Engineer: The target is a bacterial phosphoglycolate phosphatase: MLKKTILFDLDGTLIDSTSAILDGFDAAFKAFGEPLRDHEAIKALIGFPLDVAFEKLGVPKEKTSEYINAYRSVYQKIYIEQTSLLSLAKESVYEASLFADLAVVTTKSSKFSKPLLDHLGIGEYFKVIIGRDDVTYPKPNAEPILLALEKLSKSKENAFMIGDTHLDIQAACNAGIKPIAVSSGYESKESLAKFKIPLFENTYEAVKHIKNIR

The starting minibinder is: GKANIKYEDLTPEEKQMADSGKNYLASLGLDSKEVYEDFMAFLEKFIKKNKKALDKEAKNPEGNRLLYYELTEKFWAEFIEFMDEMEAKYQ

Folding the sequences together gives this model.
């Protein structure tokens, strides 16, 4: 009876921005005369807020804003052309729209998220996009999920969060909604399986699962 | 084995850990009084072990910081092990 609600993460869930993100980090470290960081180490941090990611990569807390500015000076020029939809992402979003209200909940800035989703041809399906800049406390805090539900005028009942990292799972748990994991992104299937939640290869299978929940 | 801590005395962040753990266990069908008592004992042990860091983070009025992410990751890693124990013991 109640229409379902599905919140989607972006990077590693619906989109692959890996090359643009890596180029942005490389540009930031280069701009400050620092050694480039290992790309596998950077990929393990996709999903964290940029300030936290830079700090984990050894940037002093007081300098993270400067590094973020350098990152964005490159990222803003390349992200549209260097981002693609993950396998079956467009089909997933279309199918979900037939039975659910949809939102995006991402640590990517909404400044970049909205134009990117429009360019990729899926922006029209999302009633709400919550980016890093819309909240005080990003994932794994509950705030972005609760804000998305508020803007959708939806309760926690029959609400799901689909994501590819532990940050998404933890945010869903913290918000009191149902997490669904996909192994399409930056966290291994083995790591995600430890959470003992439904886990699928891609968002299409995740959406099919949600559709069949009574 | 019962915990001596009371939910009412927890900080906001510790209450979030308590609520998240309880709701997550319930989603796995682990919602008995016995599981809750074991969970609160687990939570008490986690809080005592990490009290200095938790108090430092509780005084942080700004957005997410590295310490918050480290504490959250540590909690969930230990909680996953706790969940394995609960499944083995009660299911």
């Amino acid at each position: 009876m109640l229409k379902k609600t599905i919140l989607f993460d972006l990077d590693g869930t619906l989109i692959d921005s890996t090359s643009a993100i890596l180029d942005g980090f490389d540009a930031a470290f280069k701009a400050f005369g620092e050694p480039l960081r290992d790309h596998e180490a950077i990929k393990a941090l996709i999903g964290f807020p940029l300030d936290v990611a830079f700090e984990k990569l050894g940037v002093p807390k007081e300098k993270t804003s400067e590094y973020i500015n350098a990152y964005r000076s490159v990222y803003q020029k390349i992200y549209i052309e260097q981002t693609s939809l993950l396998s079956l992402a467009k089909e997933s979003v279309y199918e979900a729209s037939l039975f659910a209200d949809l939102a995006v909940v991402t640590t990517k800035s909404s400044k970049f998220s909205k134009p990117l989703l429009d360019h990729l041809g899926i922006g029209e399906y999302f009633k709400v996009i919550i980016g890093r800049d819309d909240v005080t406390y990003p994932k794994p805090n509950a705030e972005p999920i609760l804000l998305a539900l508020e803007k959708l005028s939806k309760s926690k009942e029959n609400a799901f969060m689909i994501g590819d990292t532990h940050l998404d799972i933890q945010a869903a748990c913290n918000a009191g909604i149902k997490p669904i994991a996909v192994s399409s992104g930056y966290e291994s299937k083995e790591s995600l399986a430890k959470f003992k939640i439904p886990l699928f290869e891609n968002t299409y299978e995740a959406v099919k699962h949600i559709k069949n929940i009574r | 084995g019962k915990a001596n801590i009371k939910y009412e005395d927890l900080t906001p962040e510790e209450k979030q850990m308590a609520d998240s753990g309880k709701n997550y266990l319930a989603s796995l069908g682990l919602d008995s009084k016995e599981v809750y008592e074991d969970f609160m004992a687990f939570l008490e042990k986690f809080i005592k072990k990490n009290k200095k860091a938790l108090d430092k983070e509780a005084k942080n009025p700004e957005g997410n910081r590295l310490l918050y992410y480290e504490l959250t990751e540590k909690f969930w890693a230990e909680f996953i092990e706790f969940m394995d124990e609960m499944e083995a013991k009660y299911q």

Analyst: All structures and binding effects discussed here are computed predictions, not measurements.

Engineer: What does replacing binder Tyr68 with Ser do?

Analyst: Tyr68, in helix 3, rests against target Pro140. The mutant is predicted to bind far worse. Serine makes no lasting contact, and binder Glu73 loses its salt bridge to target Lys56. The proline probably needs a broad ring against it, which serine cannot supply.

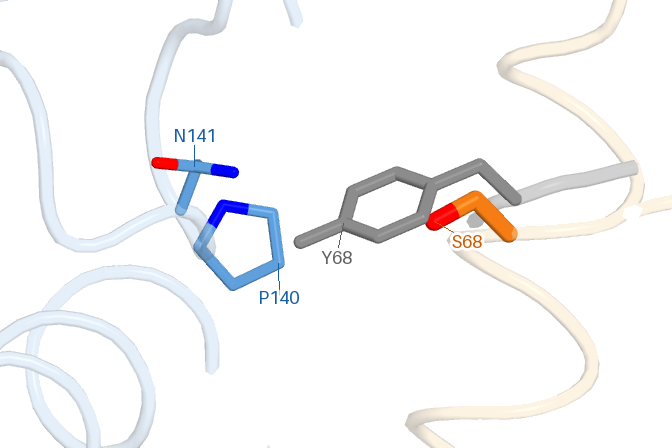
Binder Tyr68 to Ser, with the old side chain gray, the new one orange, and target Pro140 and Asn141 blue. Only one of the repeated predictions is pictured each time, with dashes for its possible hydrogen bonds; the description keeps to bonds found in a majority of the models.

Engineer: What about Ile80 to Gln, further along that helix?

Analyst: Ile80 touches target Lys194 and Phe195. The replacement is predicted to be neutral, so isoleucine stays. Glutamine keeps the Lys194 contact but gives up Phe195, suggesting that this particular hydrophobic contact is dispensable.

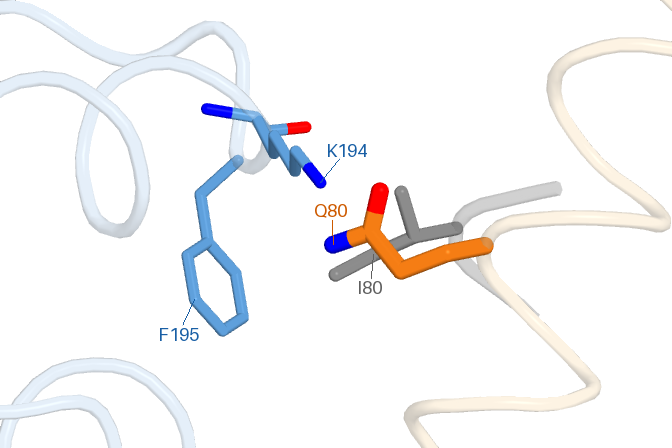
Binder Ile80 to Gln, with target Lys194 and Phe195.

Engineer: And Asn64 to Tyr, in a binder loop?

Analyst: Asn64 has no stable partner on the target. Predicted binding is about the same, and the starting design stands. Tyrosine reaches target Pro138, but an added contact need not bring a net gain.

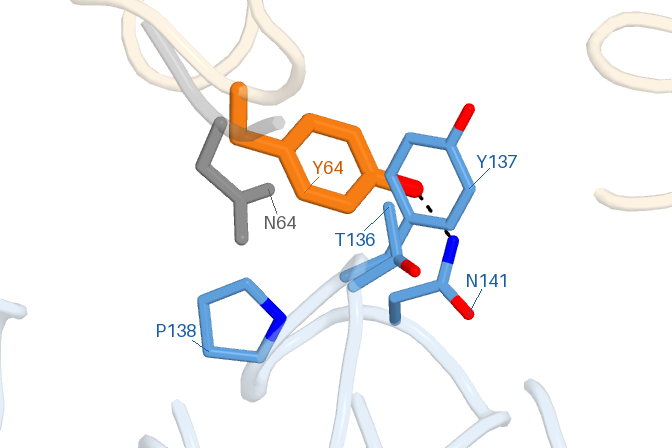
Binder Asn64 to Tyr, near target Thr136, Tyr137, Pro138 and Asn141.

Engineer: How does Met83 to Ser fare?

Analyst: Met83, in helix 3, lies against target Lys196. The replacement is predicted to boost binding greatly, and this mutant becomes the best design so far. Serine has no persistent target contact, but in helix 1, binder Gln16 gains a hydrogen bond to target Asn174 and binder Ser20 meets target Cys173, while binder Tyr24 leaves target Ile197. Removing the bulky methionine may let the binder settle more favorably.

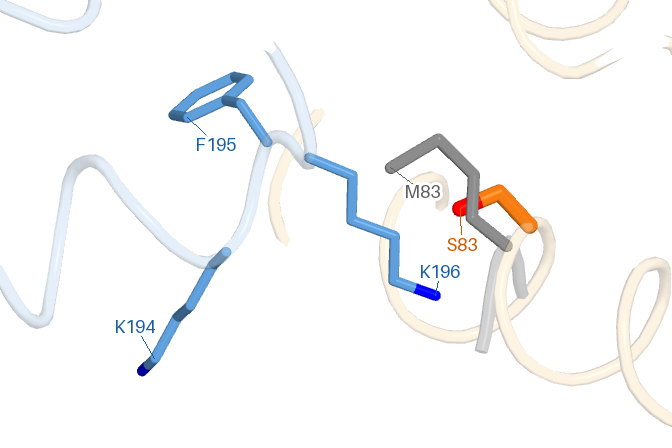
Binder Met83 to Ser, with target Lys194, Phe195 and Lys196.

Engineer: With Ser83 in place, what does Phe79 to Ala do?

Analyst: Phe79 sits in helix 3 without consistently touching the target. The modelled interaction is about as strong as before, so phenylalanine is retained. Alanine makes no lasting contact either. Elsewhere, gains and losses may cancel: binder Leu28 and Ser83 engage target Lys196, while contacts to target Val52, Lys56 and Asn174 are lost.

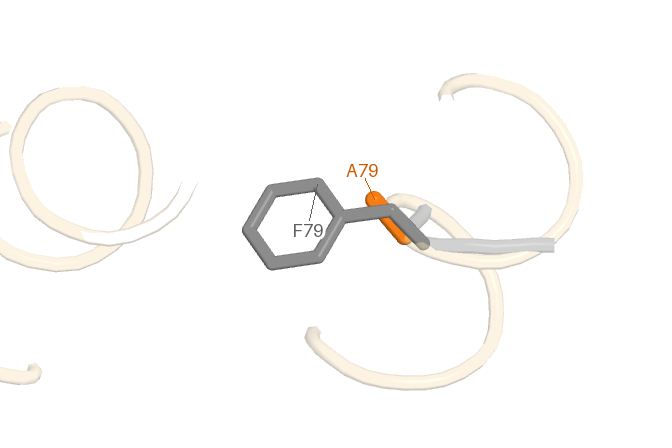
Binder Phe79 to Ala, with no target residue near enough to show.

Engineer: What happens with Trp76 to Ser?

Analyst: This helix 3 tryptophan covers target Gln170, Cys173 and Phe195. Replacing it is predicted to weaken binding sharply. Serine forms a hydrogen bond to Gln170 but loses the packing, and binder Glu73 lets go of target Phe48 and Lys56. A small polar group apparently cannot substitute for a large ring on this partly hydrophobic surface.

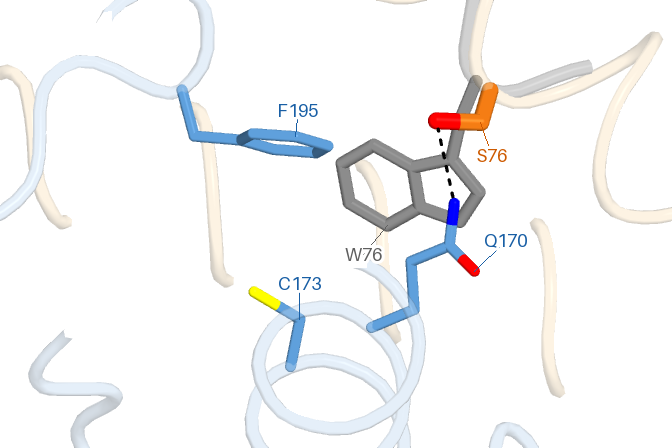
Binder Trp76 to Ser, with target Gln170, Cys173 and Phe195.

Engineer: What about Glu13 to Asp, in helix 1?

Analyst: Glu13 makes no sustained target contact. The mutant is predicted to bind about equally well and is set aside. Aspartate also finds no partner, and shortening the side chain while keeping its charge seems to matter little.

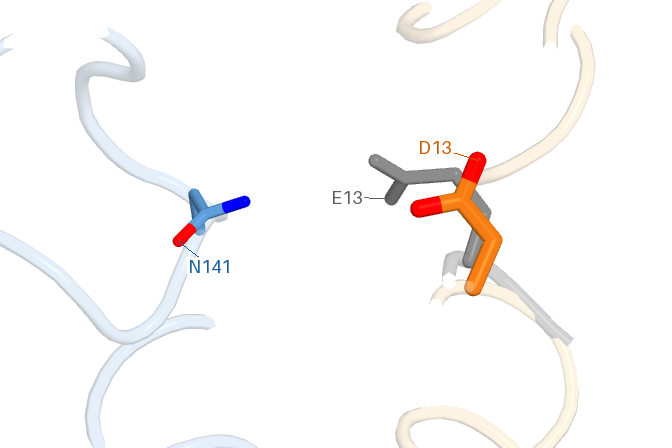
Binder Glu13 to Asp, near target Asn141.

Engineer: And Glu13 to Leu?

Analyst: Starting from that same unengaged glutamate, the modelled interaction gets stronger, so Leu13 joins Ser83 in the best design so far. Leucine has no stable target contact, and some contacts elsewhere disappear, including binder Gln16's hydrogen bond to target Asn174. The contacts do not explain the gain. Since aspartate makes no difference, losing the negative charge or gaining leucine's helix-friendly, nonpolar side chain may help.

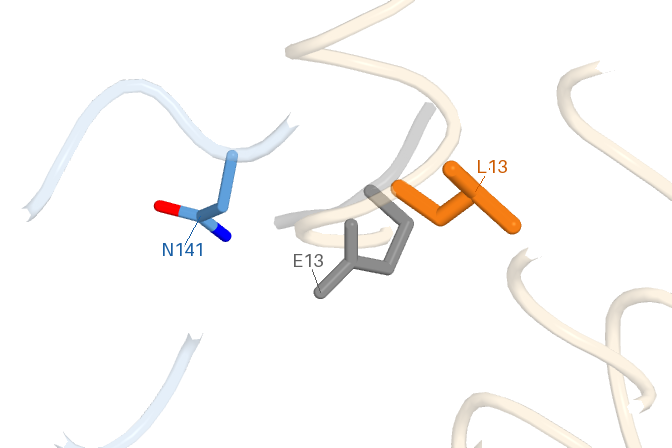
Binder Glu13 to Leu, near target Asn141.

Engineer: Back in helix 3, how does Tyr68 to Phe compare?

Analyst: In the best design so far, Tyr68 both rests on target Pro140 and hydrogen-bonds to the backbone of target Asn141. The replacement is predicted to diminish binding. Phenylalanine keeps the proline contact but lacks the hydroxyl for that bond. Together with the larger penalty for serine, this suggests that ring and hydroxyl both contribute.

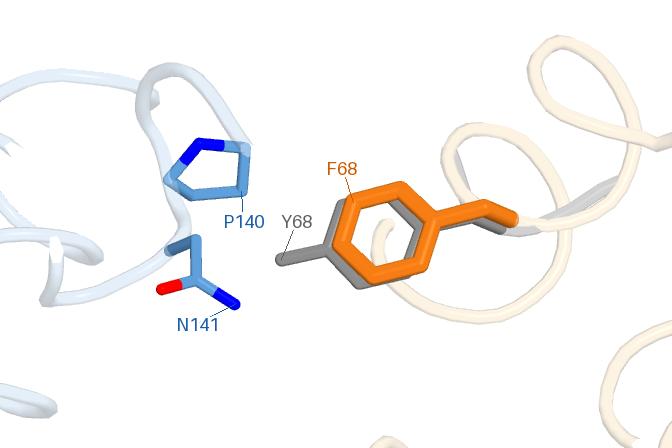
Binder Tyr68 to Phe, with target Pro140 and Asn141.

Engineer: What about its neighbor, Tyr69 to Phe?

Analyst: Tyr69 nestles among target Phe48, Pro49, Val52, Lys139, Pro140 and Leu167, and hydrogen-bonds to the Lys139 backbone. This replacement is predicted to be neutral, and tyrosine stays. Phenylalanine loses Lys139 but keeps the rest, so the ring probably does most of the work in this hydrophobic pocket.

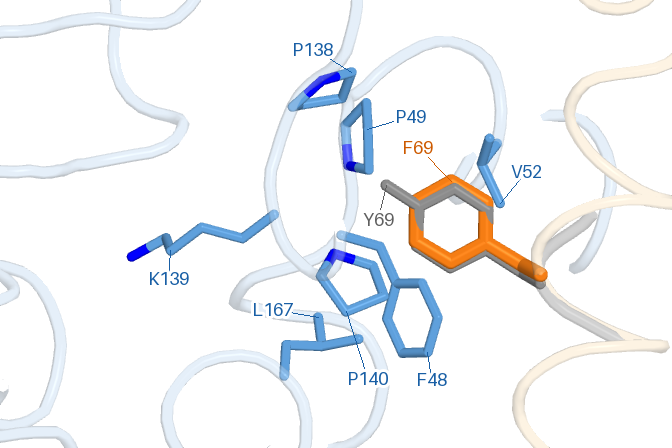
Binder Tyr69 to Phe, among target Phe48, Pro49, Val52, Pro138, Lys139, Pro140 and Leu167.

Engineer: What does Ser20 to Gly do in helix 1?

Analyst: Ser20 touches target Cys173 and Asn174, with a hydrogen bond to the latter. The replacement is predicted to strengthen binding, and Gly20 is carried forward. Glycine only grazes those residues, and the hydrogen bond is gone. Having no side chain may let the helix sit more comfortably against the target, despite glycine's usual cost to helix stability.

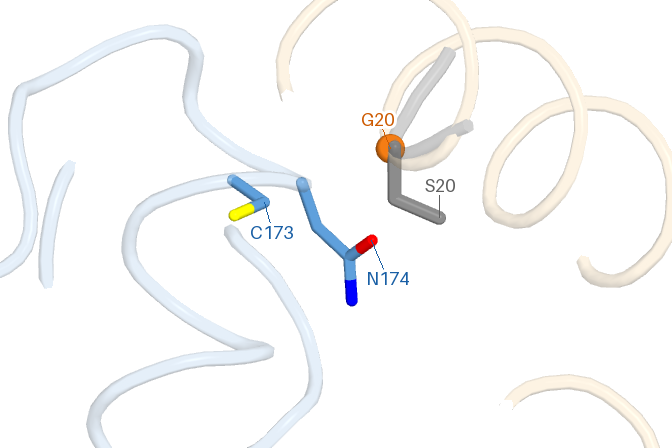
Binder Ser20 to Gly, with target Cys173 and Asn174.

Engineer: How about reversing a charge with Glu62 to Arg?

Analyst: Glu62, in a loop, leans on target Thr136 and Tyr137. Predicted binding hardly changes, so glutamate remains. Arginine merely brushes the same pair, which suggests that neither the charge nor close packing is critical here.

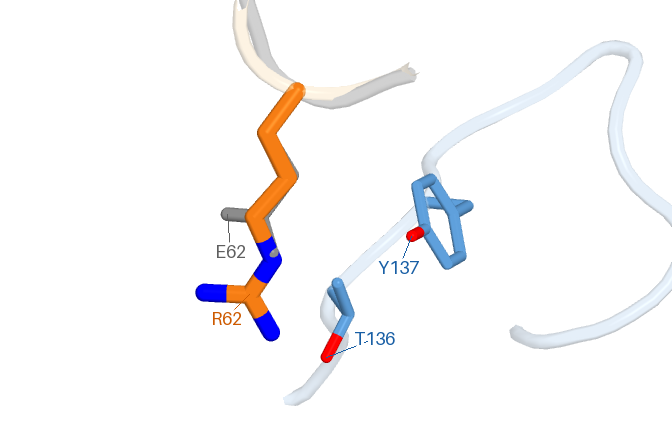
Binder Glu62 to Arg, with target Thr136 and Tyr137.

Engineer: And Glu87 to Ala?

Analyst: Glu87, in helix 3, forms a salt bridge with target Lys196. The modelled interaction holds about level, and the mutant is not adopted. Alanine loses the bridge. Such pairs often add little when exposed to water, and binder Asp84 also pairs with that lysine, perhaps making Glu87 redundant.

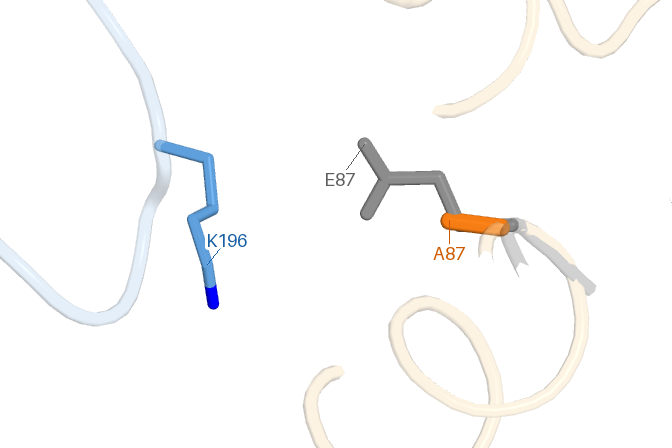
Binder Glu87 to Ala, with target Lys196.

Engineer: Returning to helix 1, what happens with Gly20 to Val?

Analyst: Gly20 lies just within reach of target Cys173 and Asn174. The replacement is predicted to be deleterious, so glycine stays. Valine packs against both, but binder Tyr24 loses its contact with Cys173. The branched side chain may act as a wedge, which fits the preference for glycine over serine too.

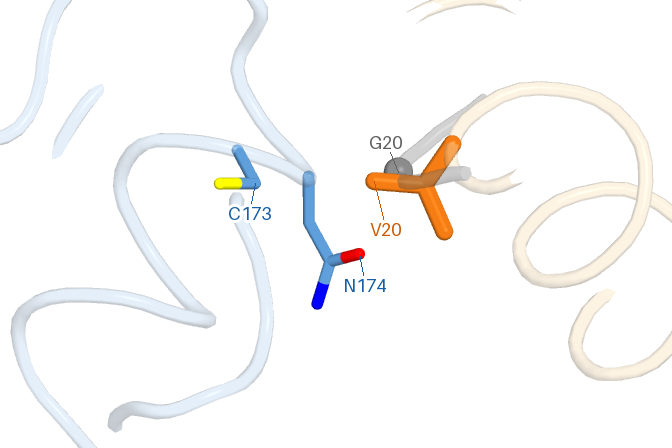
Binder Gly20 to Val, with target Cys173 and Asn174.

Engineer: What about Lys52 to Glu, in the binder's helix 2?

Analyst: Lys52 has no regular contact with the target. The mutant is predicted to bind much as before, and lysine is kept. Glutamate makes no steady contact either, so the charge is probably too far from the interface to matter.

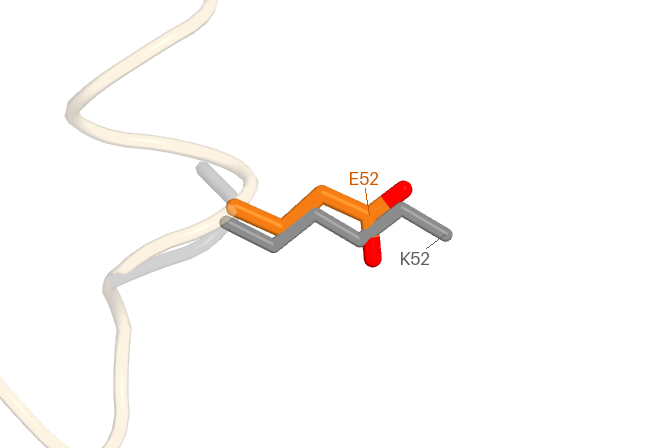
Binder Lys52 to Glu, with no target residue close enough to draw.

Engineer: How does Tyr24 to Phe fare?

Analyst: Tyr24, in helix 1, sits against target Cys173. The replacement is predicted to be neutral and is not carried forward. Phenylalanine keeps that contact and adds target Phe195, suggesting that the ring suffices without its hydroxyl.

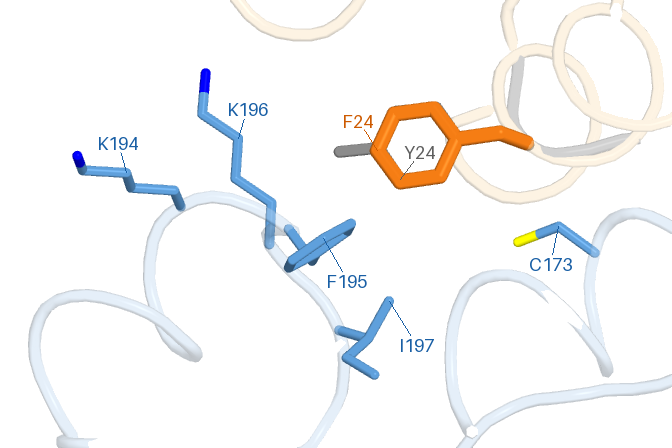
Binder Tyr24 to Phe, with target Cys173, Lys194, Phe195, Lys196 and Ile197.

Engineer: Which design is best overall?

Analyst: The one combining Met83 to Ser, Glu13 to Leu and Ser20 to Gly. It is predicted to bind far better than the start, with a confidently modelled interface.

Its sequence is: GKANIKYEDLTPLEKQMADGGKNYLASLGLDSKEVYEDFMAFLEKFIKKNKKALDKEAKNPEGNRLLYYELTEKFWAEFIEFSDEMEAKYQ

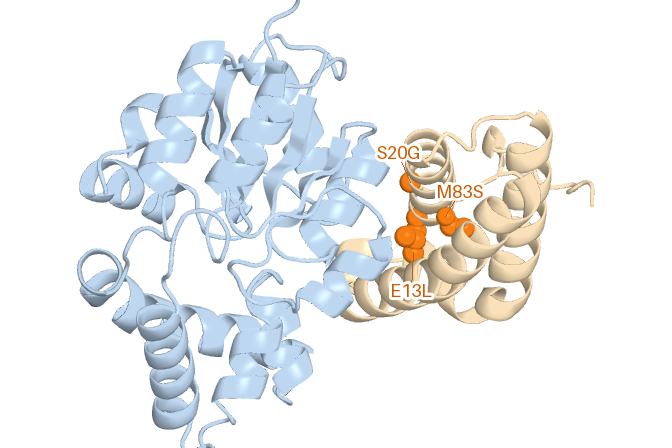
The whole final complex, with the target pale blue, the binder pale orange, and side chains that differ from the start as orange spheres.

Engineer: So what does this target want from a binder?

Analyst: The predictions favor an interface built on aromatic residues in helix 3. Binder position 76 wants a large ring, such as tryptophan, over target Gln170, Cys173 and Phe195. Position 68 wants tyrosine, with its ring on target Pro140 and its hydroxyl at the Asn141 backbone. Position 69 accepts tyrosine or phenylalanine in the pocket around target Phe48 and Leu167, and either ring also serves at helix 1 position 24, beside target Cys173.

Around these, the predictions favor glycine at binder position 20, serine over methionine at 83, and leucine over an acidic residue at 13. Charge changes at binder positions 52, 62 and 87 make little computed difference. The things to avoid are shrinking Tyr68 or Trp76 to a small polar residue, removing the Tyr68 hydroxyl, and placing a branched side chain at position 20.